# A helical minibinder against Achromobacter FlhE

The binder covers a two-part surface on the flagellar protein FlhE from Achromobacter: a face of β-strands lined with small, aromatic and methionine side chains, and a hydrophobic stretch of helix near the N-terminus.

Target sequence: MAGLRERFVQICSHLFHQLSIKHWSRLMRFKKRAAPALLAVASLTLAAFAQNAMAAGAYSSSAVMPTIYSKNHWYTVAPPVVGSPPSTATITTVYYSYGYRFPRPTGFQVLLCDNNGTNCTDVTSRGSGSVSFKGKGVKANTPVRFHARVGGNGTMSPLMGDGTANVSVMYDD

Starting binder, 83 residues in four helices: DEKYFSAELKKLARIFFELFFQLQQKKDENGGKYDEEDAKKLIEKYKKKYGLSEEEAEFLAELVKKFGFDEKEAFKFMKVIFQ

Predicted complex (target, then binder):
């Protein structure tokens, strides 16, 4: 018990510095008979069907927000899909953050959308938060997109991003 | 040196991130002030919601203490776990 808790704390500290660590999974349950069998079976068939009710997953990804140079143009970025979500998985919740420098011009707008733009949420007022995609059938193996613009007339000074755009995409299978 | 994260850690990381944004909402409702009792109540709520052990709930509490006030670091944590 103490060893497991100490390892979790140590792992969290190392994650912050992005140090490469080898994490010993919870194979204690299979330690005598399961170690070789778990390695042989984990690549294959039985794990997939047993996890329909427990096949929750996630990925986290980032991208650089595009500079907005001209009014009335949508500038788009799609943090890449990582971790090979199953083709049957659908997005439940997307946690996001993005930044643009302040002050924001009148007409500044940011949308968070699914890949084809069918399901969009206006995220202008908060640079971080969550968006539900539950029940919308959005495939987890397709990227979500940020679309940003400044509407209105005339010219503008370039509006540069501030930090990275991040998503943590939760999905169920 | 451990490059792979357990399914249990990944489960707890997902739960932590849900909890993290609930804490940010509670902070916003309190005029930007964090209430440690609100965090404890939310951790207990999530322990019941997800059927967590005492050890798992303590781990969530440690994650909240470590990352719960720094959105940038919370996203870095998730990126490492799920990338």
């Amino acid at each position: 018990m103490a060893g497991l808790r100490e390892r979790f704390v140590q792992i969290c500290s190392h994650l912050f510095h992005q140090l490469s660590i080898k994490h010993w999974s919870r194979l204690m349950r299979f330690k005598k008979r399961a170690a070789p069998a778990l390695l042989a079976v984990a690549s294959l068939t039985l794990a997939a069907f047993a996890q329909n009710a427990m096949a929750a997953g996630a990925y986290s990804s980032s991208a650089v927000m595009p500079t907005i140079y001209s009014k009335n143009h949508w500038y788009t970025v799609a943090p890449p899909v990582v971790g090979s979500p199953p083709s049957t998985a659908t997005i439940t919740t997307v946690y996001y953050s993005y930044g643009y420098r302040f002050p924001r011009p009148t007409g500044f707008q940011v949308l968070l959308c699914d890949n084809n733009g069918t399901n969009c949420t206006d995220v202008t007022s908060r640079g971080s938060g969550s968006v539900s995609f539950k029940g919308k059938g959005v495939k987890a193996n397709t990227p979500v997109r940020f679309h940003a613009r400044v509407g209105g007339n005339g010219t503008m000074s370039p509006l540069m991003g501030d930090g990275t755009a991040n998503v943590s995409v939760m999905y169920d299978d | 040196d451990e490059k792979y994260f357990s399914a249990e850690l990944k489960k707890l990381a997902r739960i932590f991130f849900e909890l993290f944004f609930q804490l940010q909402q509670k902070k916003d409702e309190n005029g930007g002030k964090y209430d440690e009792e609100d965090a404890k109540k939310l951790i207990e709520k999530y322990k019941k919601k997800y059927g967590l052990s005492e050890e798992e709930a303590e781990f969530l509490a440690e994650l909240v203490k470590k990352f719960g006030f720094d959105e940038k670091e919370a996203f870095k944590f998730m990126k490492v776990i799920f990338q």

At the start, binder helices 1 and 4 lie on the strands, with F17, F21 and F75 around the target's Y95. Binder F59, F77 and V80 meet the target's helical F8 and L15. All structures and effects described here are computed, and none is measured. Each design mutates the baseline, the best binder so far.

## Design 1: K3E

K3E ranks about level with the starting binder. In the binder's N-terminal loop, K3 has no steady target contact, and glutamate only grazes the target's R29 and F30. The binder shifts, bringing its Y4 against target R5 and its E8 into a salt bridge with target R26, to no net benefit. The baseline stays.

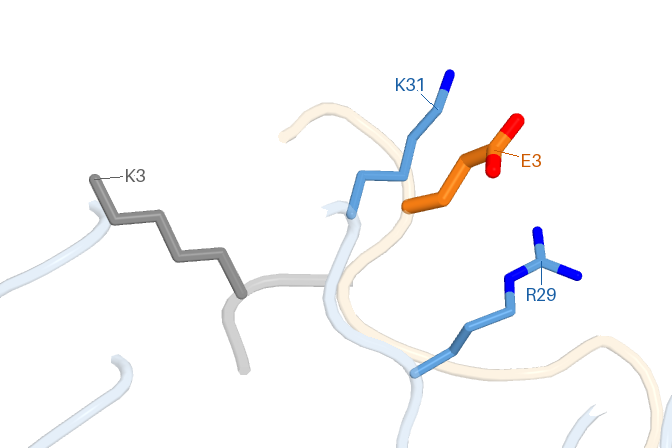
K3E near target R29 and K31, with the old side chain in gray, the new one in orange and target residues in blue. In every panel, a dashed line is a polar contact in that particular model; only those that persist from model to model count as bonds in the text.

## Design 2: K66Y

K66Y is strongly favored by the calculation. The lysine, in binder helix 3, only brushes the target's S13, whereas tyrosine packs against target L19, H23 and R26. A broad ring probably covers this helical surface better than a flexible, charged chain. The gain comes even though the binder moves and its R14 loses backbone hydrogen bonds to target G57 and Y171 and a salt bridge to D172. K66Y is carried forward.

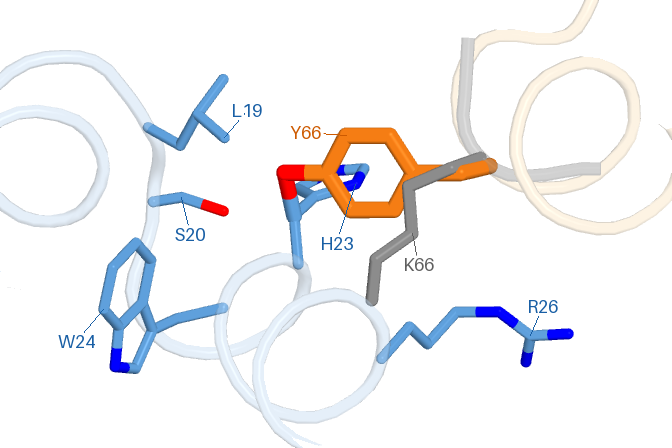
K66Y with target L19, S20, H23, W24 and R26.

## Design 3: R14M

R14M scores above the baseline. The arginine in binder helix 1, now without those polar partners, rests on the target's A56, A58 and M170. Methionine packs on target M54, G57, A58 and M170, and in the adjusted pose binder Y50 also reaches M54. It likely suits this nonpolar patch by offering a long chain with no charge to bury. The baseline becomes K66Y/R14M.

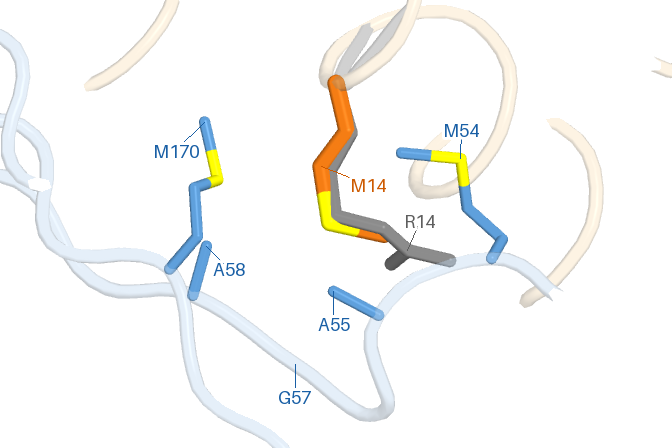
R14M with target M54, A55, G57, A58 and M170.

## Design 4: F67L

F67L ranks worse and is dropped. The phenylalanine in binder helix 3 lightly touches target L19, while leucine makes no steady contact. Binder F77 also comes off target L15. The ring may help support the binder's shape, though its slight direct contact explains little.

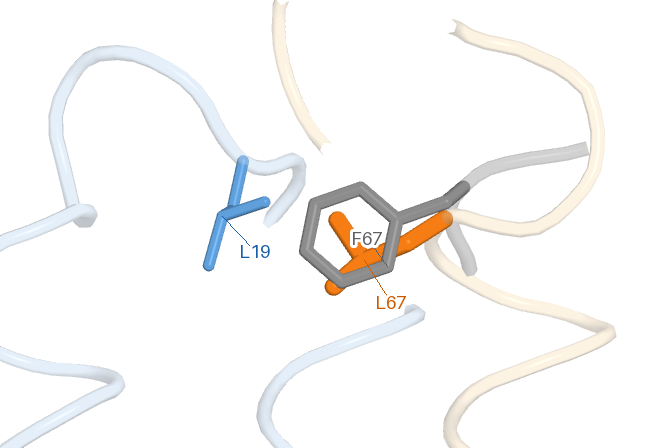
F67L beside target L19.

## Design 5: K3E

On the current baseline, K3E is predicted to be harmless, with no gain to keep. Where lysine has no steady partner, glutamate now forms a salt bridge with target R5. Binder V80 picks up target F8, but Y66 leaves target H23 and F77 leaves target L15. An exposed charge pair may be worth little, since water competes for both partners.

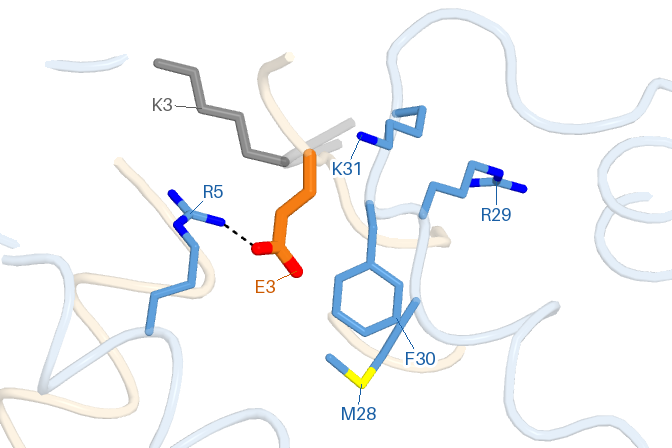
K3E with target R5, M28, R29, F30 and K31.

## Design 6: Q83N

The calculation disfavors Q83N, so the glutamine stays. At the binder's C-terminus it skims the target's V82 and G83; the shorter asparagine instead hydrogen-bonds to the backbone of target S60. Meanwhile binder F82 loses target Y59, and Y66 loses target H23. The new bond apparently fails to pay for the disturbed packing.

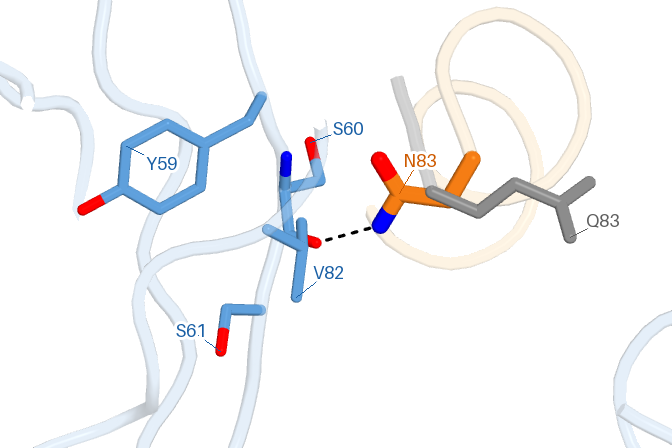
Q83N with target Y59, S60, S61 and V82.

## Design 7: Y66F

Y66F scores about the same as the baseline. Binder Y66 lies on target L19, H23 and L27; phenylalanine keeps L27 and settles against F16, while binder F77 gains target F8. This suggests that the ring matters more than the hydroxyl, and that it has more than one workable seat. Tyrosine is retained.

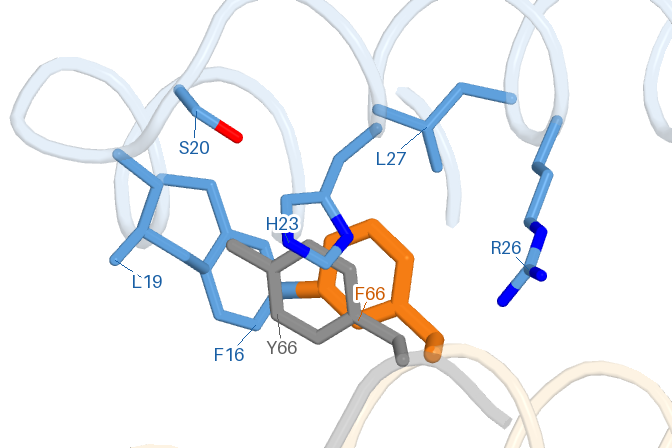
Y66F with target F16, L19, S20, H23, R26 and L27.

## Design 8: F59Y

F59Y makes little difference to the ranking and is not adopted. In binder helix 3, phenylalanine packs on the target's F8 and F30, and tyrosine on L4 and F8. Binder Y66 slips off target L19 and H23. Both rings keep F8, which may be why the added hydroxyl is tolerated.

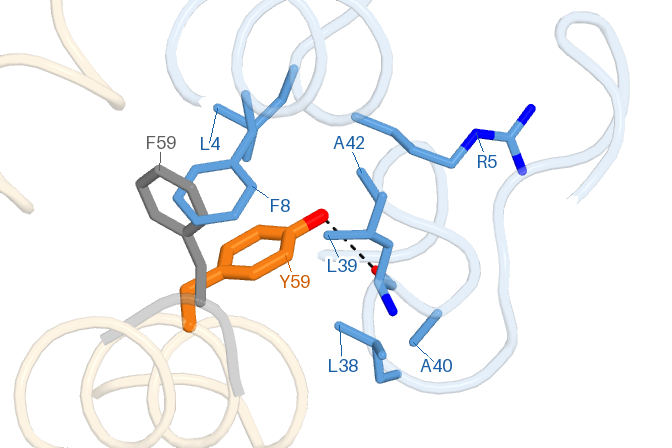
F59Y with nearby target residues, including L4, R5 and F8.

## Design 9: E18Q

E18Q is predicted to be harmful and is set aside. The glutamate in binder helix 1 grazes target Y95, and glutamine grazes both Y95 and M54. Binder Y66 loses target L19, but that also happens with the neutral F59Y, so the contacts leave the cost of removing this charge unexplained.

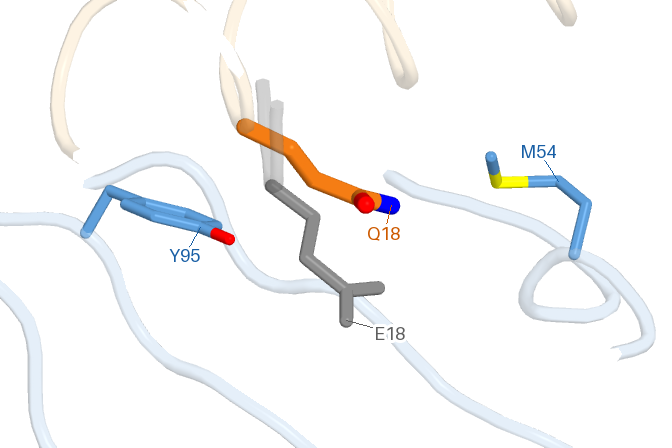
E18Q with target M54 and Y95.

## Design 10: K65N

K65N is neither favored nor disfavored. The lysine in binder helix 3 sits close to the target's R26, another positive charge, while asparagine has no steady contact. Binder F59 loses target F30 as the pose moves. Any repulsion may be too mild for its removal to count, and the baseline is unchanged.

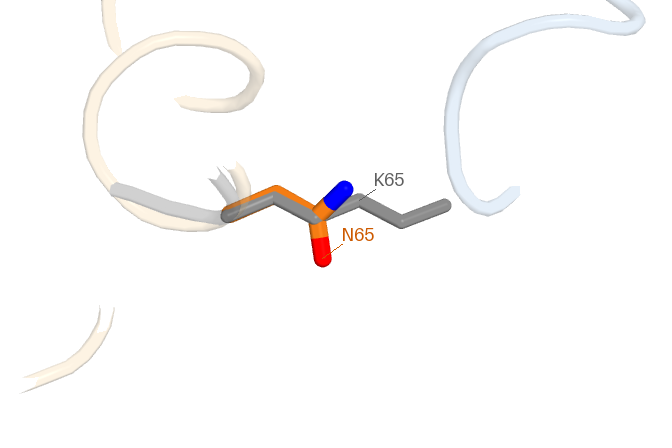
K65N, with no target residue close enough to be drawn.

## Design 11: S6M

S6M ranks alongside the baseline and is not kept. Serine in the binder's N-terminal loop has no steady partner, whereas methionine packs on target I11 and L15. Binder E2, F5 and Y66 gain target I11, L4 and I21 respectively, but Y66 loses L19 and binder F77 loses L15. The packing seems to be redistributed more than improved.

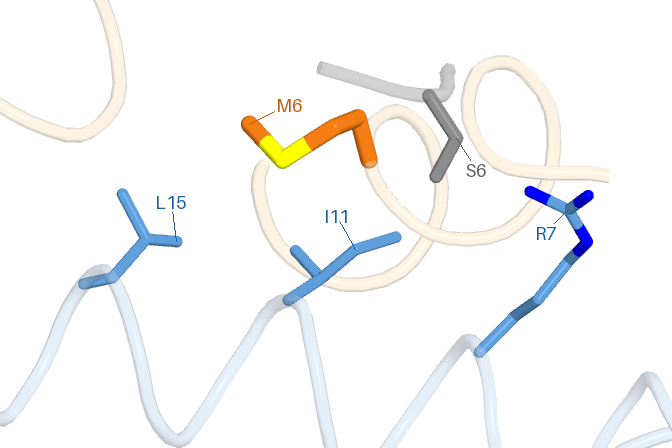
S6M with target R7, I11 and L15.

## Design 12: E58D

E58D is predicted to be harmless but no help, so glutamate remains. In binder helix 3 it leans on target F30, while the shorter aspartate keeps the charge and has no steady contact. That packing appears dispensable.

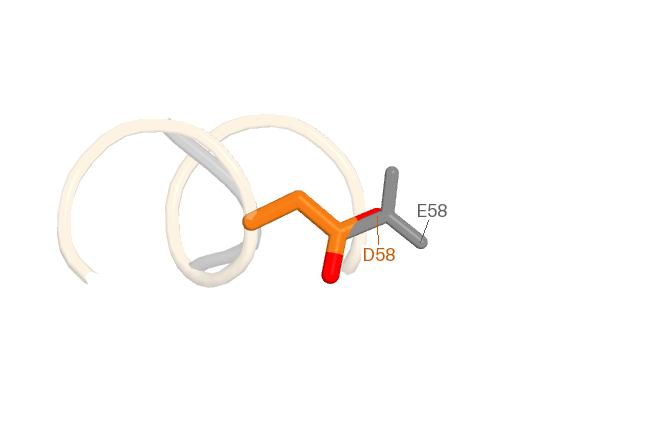
E58D, with no target residue within drawing range.

## Design 13: Y66K

Y66K scores below the baseline. Restoring the binder's original lysine keeps target L19 but gives up H23 and L27, and a new contact between binder F67 and target F16 does not compensate. Together with K66Y and Y66F, this points to a preference for an aromatic ring. Y66 stays.

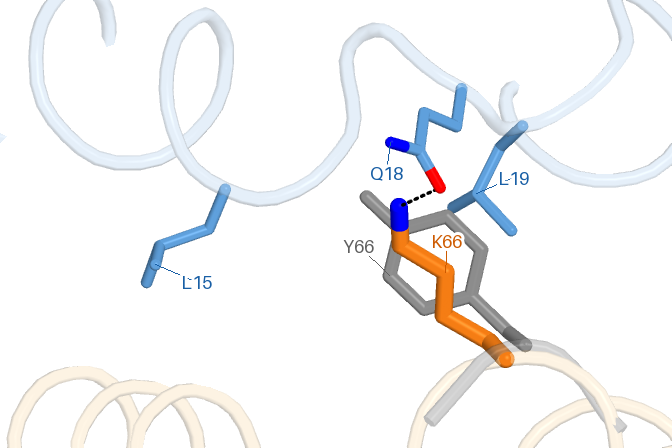
Y66K with target L15, Q18 and L19.

## Design 14: F82S

F82S ranks far worse and is discarded. Near the end of binder helix 4, phenylalanine packs on the target's strand residues A58 and Y59. With serine, the complex cannot be modelled with confidence, so its contacts are unknown. The ring plausibly provides an anchor that a small polar side chain cannot.

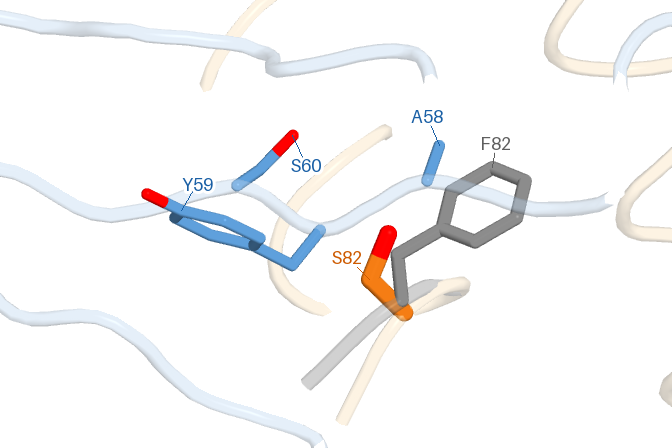
F82S beside target A58, Y59 and S60.

## Design 15: M78Y

M78Y is heavily disfavored by the calculation, and methionine is kept. In binder helix 4 it makes only light contact with target S60, S168 and M170. The tyrosine variant has no reliable placement on the target. One possibility is that a rigid, bulky ring does not fit where a flexible chain does.

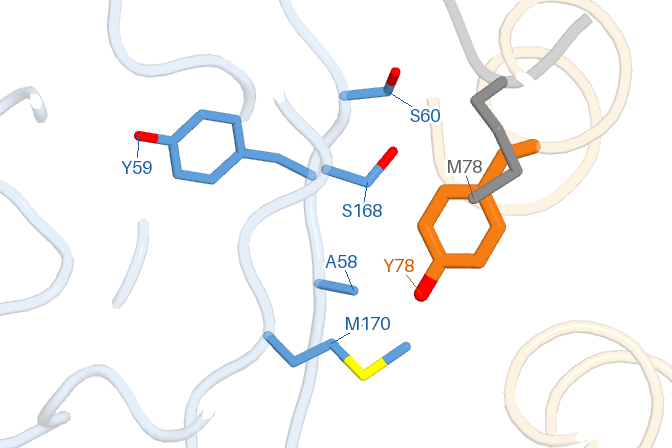
M78Y with target A58, Y59, S60, S168 and M170.

## Design 16: E56L

E56L scores far below the baseline and is not carried forward. The glutamate in binder helix 3 has no steady target contact, and leucine just reaches target T45 and F49. In the shifted pose, binder E71 and F75 gain packing on target S128 and S168, while F59 loses target F30 and Y66 loses L19 and H23. F59Y tolerates similar losses, so the contacts do not account for so large a drop.

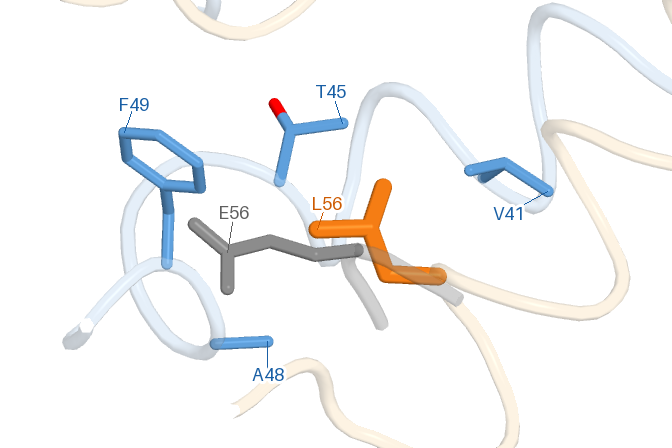
E56L with target V41, T45, A48 and F49.

## The resulting binder: K66Y/R14M

The best design is K66Y/R14M, which ranks far better than the start and has a confidently predicted interface.

Final sequence: DEKYFSAELKKLAMIFFELFFQLQQKKDENGGKYDEEDAKKLIEKYKKKYGLSEEEAEFLAELVKYFGFDEKEAFKFMKVIFQ

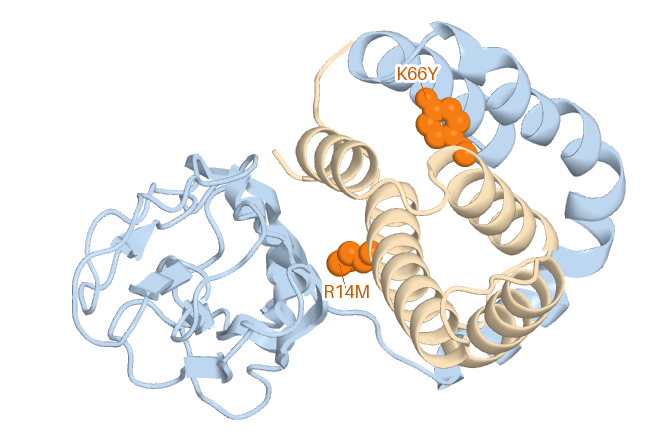
The whole final complex, with the target in pale blue, the binder in pale orange and the K66Y/R14M side chains as orange spheres.

## What FlhE wants from a binder

The predictions favor hydrophobic packing on both parts of the site. On the helical side, they favor tyrosine or phenylalanine at binder position 66, near target L19 and L27, and accept either ring at 59, against target F8. On the strand side, they favor methionine over arginine at binder position 14, beside target M54, A58 and M170, and phenylalanine at 82, on target A58 and Y59.

Binder F17, F21 and F75 surround target Y95 in the modelled complex. Polar links join binder D28, E71 and K79 to target R126, S128 and S62 respectively. These positions are not mutated here, so their roles rest on contacts alone.

The calculation most strongly disfavors serine at binder position 82, tyrosine at 78 and leucine at 56. It also prefers to keep binder E18, F67 and Q83, although they barely reach the target. An extra salt bridge or hydrophobic contact from the binder's N-terminal loop brings no predicted gain.